# A minibinder against Replication factor A protein 3

The target was Replication factor A protein 3 from Tubulinosematidae, possibly just one domain of it.

Target sequence: MFITKKDILSNKGNKVKVIGKLVRIDDPYVVLKSFNEDEILVRYTEIHKYTDKVVVVTGIVHDDFSIFEEIVDTLDNDFCIETFGKVLKLREQCSEVFNN

The starting design was a 77-residue minibinder with two helices facing the target.

Starting sequence: NNKSKKVEIIKEVAAELIAILAKLVAKGAKDKKFLDILLDIVNDIMSDVKKMNISDKDRKDLLDYLEEIKSLIKEIQ

Predicted structure:
């Protein structure tokens, strides 16, 4: 399931997907910049996969709110993460309707 | 394959949109505002798919799928 930084707290122990671009390496983590300038910590396994391109990271959310990498997919920069962000924002708005 | 991963991600996004639509219907929260936003997002995704470096077959399949989602939204309105 694709999540935003806001959703990380409610997904501890779950497998999630995040999208972003590498902004720095804070070993043993990489820091990804997602839409809305959110920064997401990923405990990497394959550092060479983190380039200047958009990445999708699949992994487990841990207690320190980092994502432990299981799969990294690199996408061409023709992939528009802004549209992806609109989907997640709509999901958040609809969650407010469902979650009293 | 980079092209295949883009297609897979778009399919997952489309599945998220269907799940949102289903929840809106189930809760009776079919506010026209949310349906209009959902339709705008589907149109944005279709525009992105038209520009992506993917195979012509995958592009057609994705656009056909997204058109089905648009039809579902319009039926609910």
């Amino acid at each position: 399931m694709f999540i935003t930084k806001k959703d990380i707290l409610s997904n501890k122990g779950n497998k999630v997907k995040v999208i972003g671009k590498l902004v720095r390496i804070d070993d043993p983590y990489v820091v990804l910049k997602s839409f809305n300038e959110d920064e997401i910590l990923v405990r990497y396994t394959e550092i060479h996969k983190y380039t200047d391109k958009v990445v999708v990271v699949t992994g487990i959310v841990h207690d320190d709110f980092s994502i432990f990498e299981e799969i990294v997919d690199t996408l061409d920069n023709d992939f528009c993460i802004e549209t992806f962000g609109k989907v997640l924002k709509l999901r958040e708005q609809c969650s407010e309707v469902f979650n009293n | 394959n980079n092209k295949s991963k883009k297609v897979e991600i778009i399919k997952e996004v489309a599945a998220e949109l269907i799940a949102i639509l289903a929840k809106l219907v189930a809760k009776g929260a079919k506010d026209k505002k949310f349906l209009d936003i959902l339709l705008d997002i589907v149109n944005d995704i279709m525009s992105d798919v038209k520009k992506m470096n993917i195979s012509d077959k995958d592009r057609k399949d994705l656009l056909d799928y997204l058109e089905e989602i648009k039809s579902l939204i319009k039926e609910i309105q």

The site on the target comprised a helical stretch from T83 to F98, a loop from L75 to C80, and nearby residues including F2, K17, V56 and D73. Every structure and binding effect described here was computed, not measured.

Each candidate was made from, and compared with, the best design so far, called the incumbent. Mutations always refer to the binder, and the residues they touched belong to the target.

## The start of helix 1

The first candidate was K5->L + I9->T + I37->V + D48->V. K5 had formed a salt bridge with target D73 and leaned on L75, while I9 lay against F2, V56 and F79. In helix 2, I37 touched L90 and D48 hydrogen-bonded to T83. The candidate scored far below the starting design and could not be placed reliably on the target. No single mutation could be blamed.

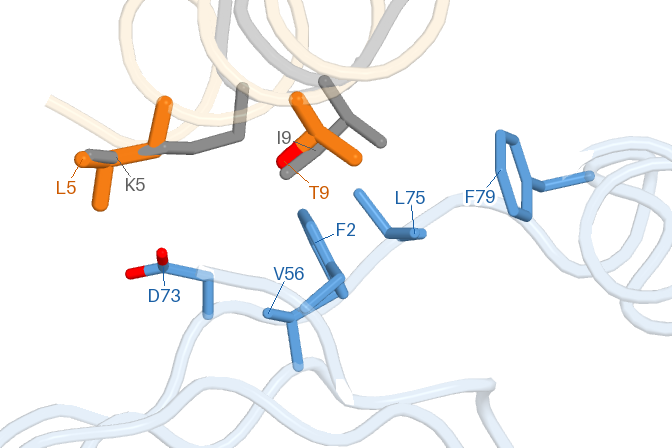
I9->T and K5->L near target F2, V56, D73, L75 and F79, with old side chains gray, new ones orange and target residues blue. In every panel, a dashed line is a polar contact in that particular model; the text counts only contacts that most of the models share.

K5->P changed only the lysine that met D73 and L75. The modelled interface deteriorated sharply, leaving no dependable binding position. Proline can neither pair with an acid nor reach as far as lysine, which may have mattered with these neighbouring residues.

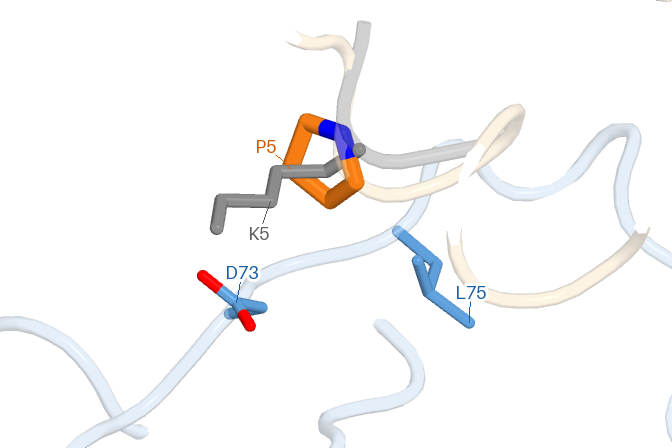
K5->P beside target D73 and L75.

K5->Y put an aromatic ring in place of the same salt-bridging lysine. This candidate was predicted to bind far worse, and its placement was uncertain. Extra bulk apparently did not substitute for lysine's contacts.

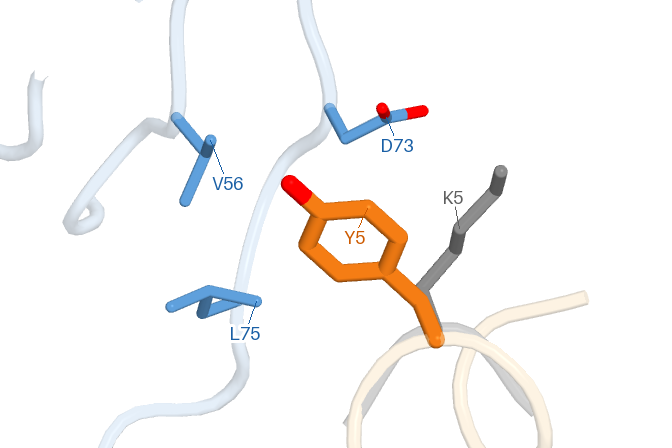
K5->Y with target V56, D73 and L75.

## The target helix and the adjoining loop

V13->M lengthened a helix 1 side chain that had rested on target F84 and V87. The modelled interface improved greatly, and the candidate became the incumbent. Methionine kept those partners and reached T83, while binder I9 gained contact with F84 and binder E16 with V87. The longer, flexible chain probably filled space that valine had left open.

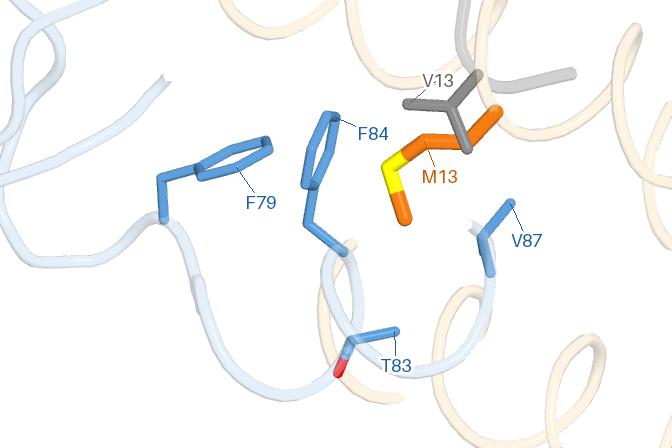
V13->M among target F79, T83, F84 and V87.

F34->L removed a helix 2 ring that lay against target L90 and V97. The candidate scored about level with the incumbent and was not kept. Leucine touched C94 instead, suggesting that this patch could accept hydrophobic side chains of different shapes.

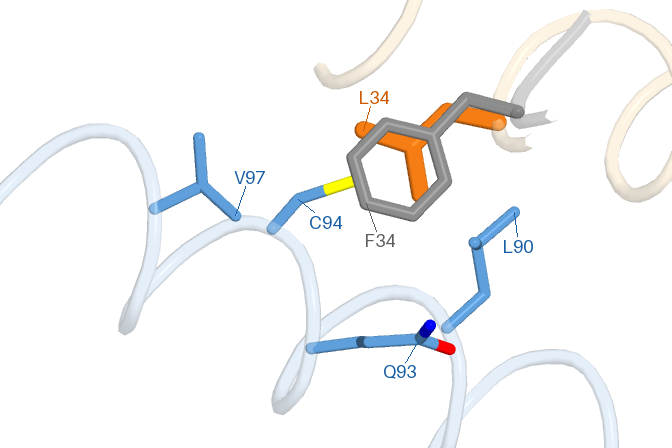
F34->L near target L90, Q93, C94 and V97.

N53->G altered a loop residue whose backbone hydrogen-bonded to target D78. Predicted binding was essentially unchanged, so N53 stayed. Glycine made the same bond, which likely explained why the side chain was dispensable.

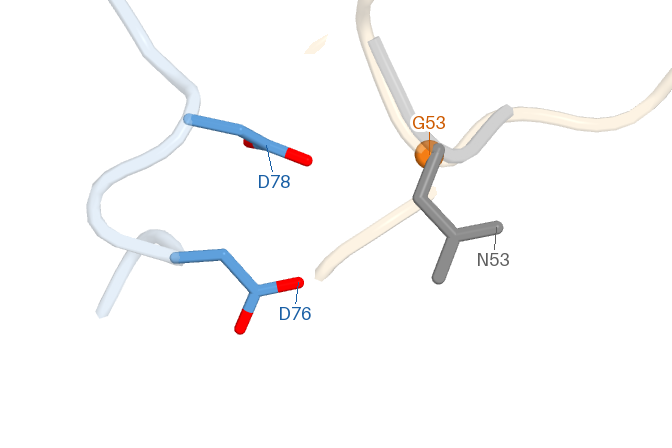
N53->G beside target D76 and D78.

I10->S placed a small polar residue where isoleucine had met target F79. The result scored far below the incumbent. Serine only grazed F79, and binder K5 and M13 lost their contacts with L75 and T83, respectively. These wider losses suggested that isoleucine helped seat helix 1 as a whole.

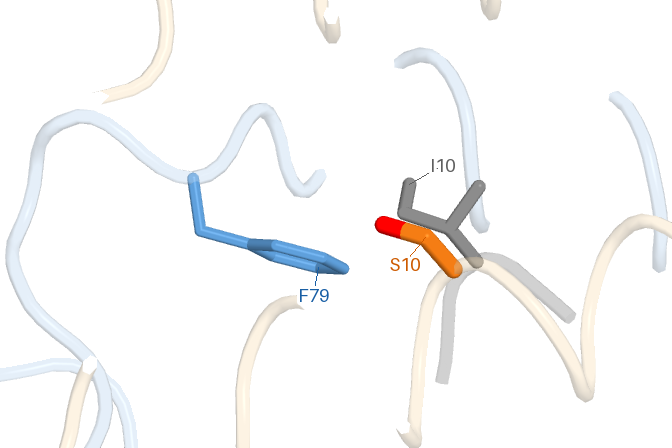
I10->S next to target F79.

## The faces of both helices

The next candidate combined K6->L + D31->N + I45->S + M46->I. K6 had lain along target L75 and F79 and formed salt bridges with D76 and D78. I45 only brushed T83 and V87, and neither D31 nor M46 had a consistent target partner. Predicted binding was far worse, with no trustworthy arrangement of the complex. Lost loop contacts or disturbed packing within the binder could have contributed, but the mutations were not separated.

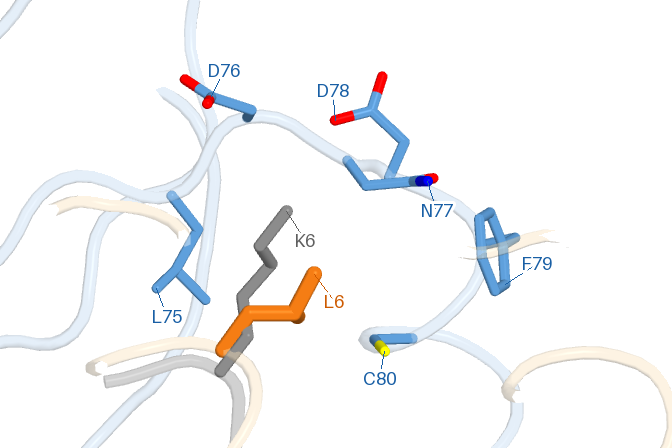
K6->L against the target loop from L75 to C80.

L17->Y enlarged a helix 1 residue that touched target V87. The modelled interface deteriorated severely, and the binder found no clear position. Tyrosine's rigid ring and hydroxyl may have been too much for a space suited to leucine.

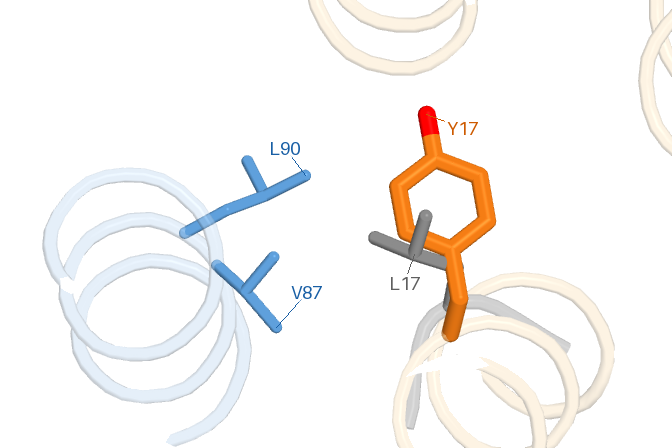
L17->Y, overlaid on the incumbent's pose, near target V87 and L90.

I37->M straightened a branched helix 2 side chain in contact with target L90. It made no appreciable difference to the prediction and was not adopted. Methionine also touched L90, so either greasy side chain seemed adequate.

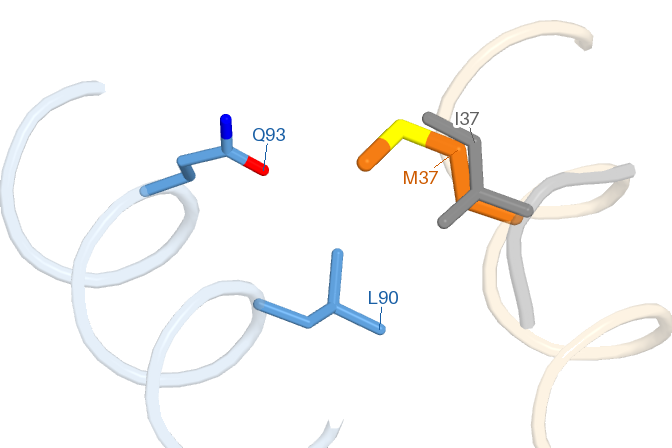
I37->M near target L90 and Q93.

I20->V + L24->Y + I37->M + I41->F reshaped both helices together. I20 had contacted target L90, R91 and C94, and L24 had met F98. I37 touched L90, while I41 lay against K86, V87 and L90. The candidate fell far below the incumbent and had no reliable placement. Since I37->M alone had been neutral, the other mutations or their combination were the likelier cause, perhaps through crowding by the new rings.

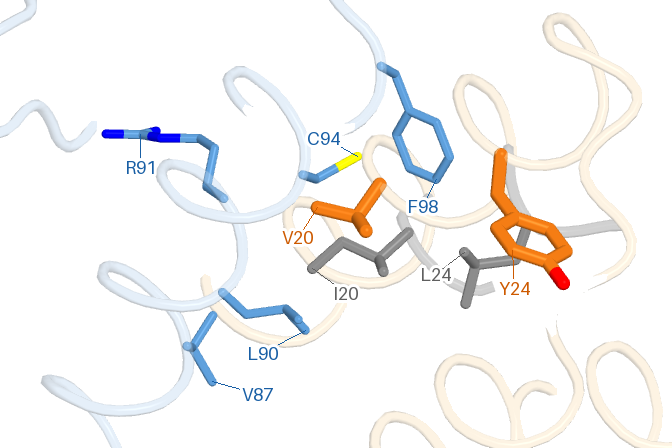
I20->V and L24->Y with target V87, L90, R91, C94 and F98.

## Along helix 1

K5->N offered a short, neutral amide in place of the lysine touching target D73 and L75. The candidate was predicted to bind worse. Asparagine touched D73 and hydrogen-bonded to it, but did not reach L75. Binder K6 also lost L75, and binder I10 lost F79. In this setting, the hydrogen bond seemed an incomplete replacement for lysine's charge and length.

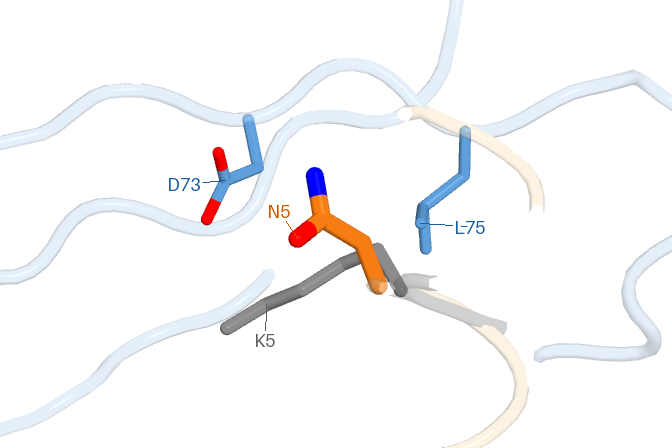
K5->N beside target D73 and L75.

K6->I replaced the lysine that had spanned target L75, D76, D78 and F79. The modelled interface deteriorated greatly. Isoleucine touched only D76, and binder I10 again lost F79. A short, branched side chain probably could not stretch across the loop, and it offered no salt bridges in compensation.

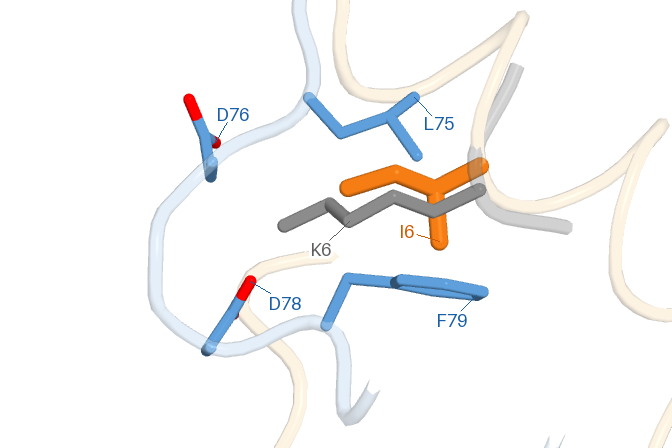
K6->I with target L75, D76, D78 and F79.

I9->T, previously part of a combination, was now tried alone. Isoleucine had been touching target F2, V56, F79 and F84. This candidate scored above the incumbent and replaced it, carrying M13 forward. Threonine gave up V56 but kept the aromatic partners, and binder N2 gained contact with target T74. A smaller branched residue may have let the helix settle more comfortably, though the contacts did not clearly explain the gain.

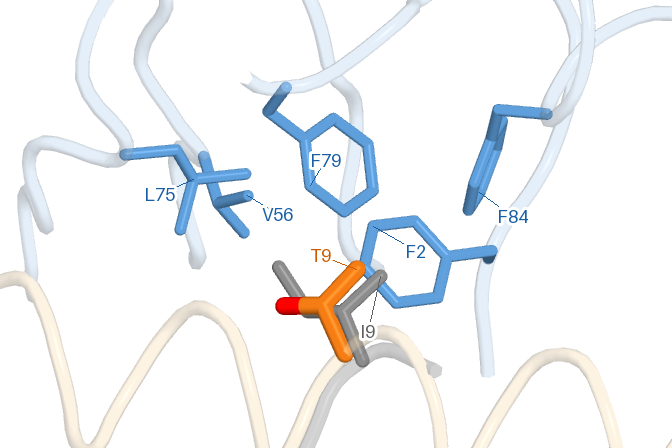
I9->T among target F2, V56, L75, F79 and F84.

E8->N + E12->N + M13->E + L38->R changed both charged and hydrophobic positions. E8 had made only glancing contact with target K17, whereas E12 formed a salt bridge with it and touched F2. M13 lay among F79, T83, F84 and V87, and L38 met L90. The candidate was predicted to bind far worse, with no convincing complex. Putting charges against hydrophobic surface was a plausible cause, as was losing the salt bridge, but neither was isolated.

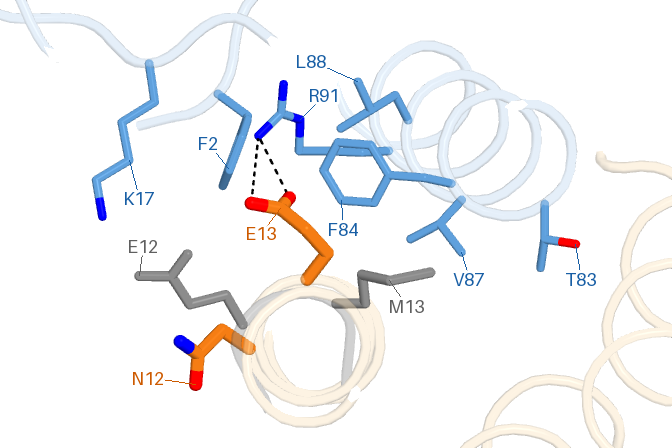
M13->E and E12->N with target F2, K17, T83, F84, V87, L88 and R91.

L24->M swapped the side chain lying against target F98. The score stayed about the same, and the incumbent stood. Methionine kept that contact, and binder K23 picked up target C94 without evident benefit. This position appeared to accept either aliphatic residue.

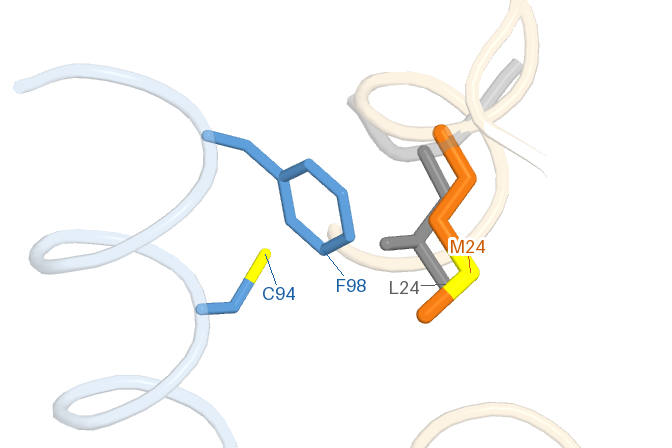
L24->M near target C94 and F98.

K5->P + K6->M + T9->V + E16->I made helix 1 less polar. K5 had touched target L75 and paired with D73, but also sat near the like-charged target K17. K6 had spanned L75 and F79 with salt bridges to D76 and D78. T9 contacted F2, F79 and F84, while E16 touched V87 and formed a salt bridge with R91.

The modelled interface improved, and this candidate became the incumbent. P5 touched D73, M6 covered all of lysine's former partners, V9 met L75, F79 and F84, and I16 lay against V87 and R91. Binder E12 added close packing to its salt bridge with target K17. Meanwhile, binder N2 lost T74 and D76, and binder I10 lost F79.

Hydrophobic contact and relief of charge repulsion may have outweighed the lost salt bridges, but no mutation could be credited individually. Proline at position 5 had scored far worse alone in the starting design, so its effect apparently depended on the surrounding sequence.

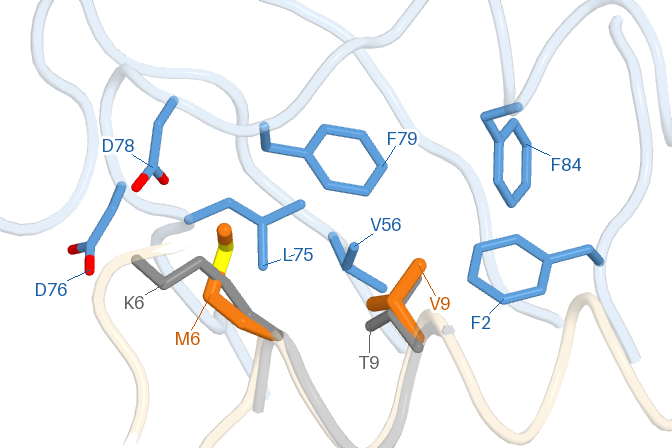
K6->M and T9->V with target F2, V56, L75, D76, D78, F79 and F84.

## The whole interface

That candidate was the best overall. It carried K5->P + K6->M + I9->V + V13->M + E16->I relative to the starting design, scored far above it, and had a confidently predicted interface.

Final sequence: NNKSPMVEVIKEMAAILIAILAKLVAKGAKDKKFLDILLDIVNDIMSDVKKMNISDKDRKDLLDYLEEIKSLIKEIQ

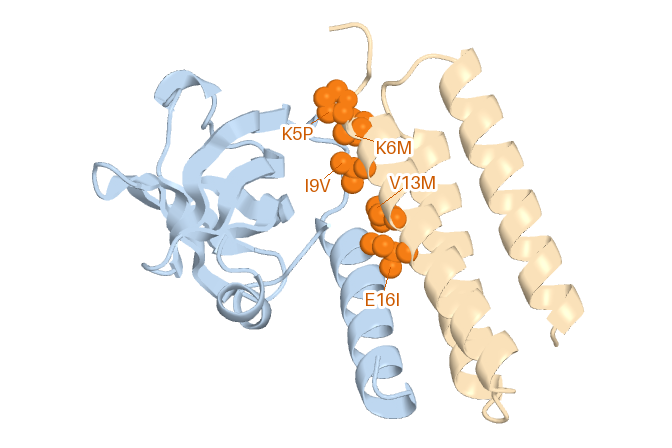
The final complex, with the target pale blue, the binder pale orange and side chains that differ from the start as orange spheres.

## What the target wants from a binder

The predictions favored a largely hydrophobic helix 1 face running from the target's L75 and F79 along its helix to F98. The clearest gain came from methionine at binder position 13, against target T83, F84 and V87. Position 9 suited a small branched residue, either threonine or, in combination, valine. Position 6 appeared to need a long, unbranched chain such as lysine or methionine to span the target loop. Lysine beat every lone substitution at position 5, while P5 and I16 were supported only alongside M6 and V9.

Binder L17, I20, L24, F34, I37, L38 and I41 supplied hydrophobic cover for the target helix, and conservative swaps at 24, 34 and 37 were neutral. The best model also kept salt bridges from binder E12 to target K17 and binder D44 to target K86, plus hydrogen bonds from binder D48 to target T83 and the backbone of binder N53 to target D78. These side-chain pairings were never tested alone.

The predictions disfavored tyrosine at binder positions 5 and 17, isoleucine at 6 and serine at 10. Less certainly, because the evidence came from combinations, they argued against charges at 13 and 38 and new aromatic rings at 24 and 41.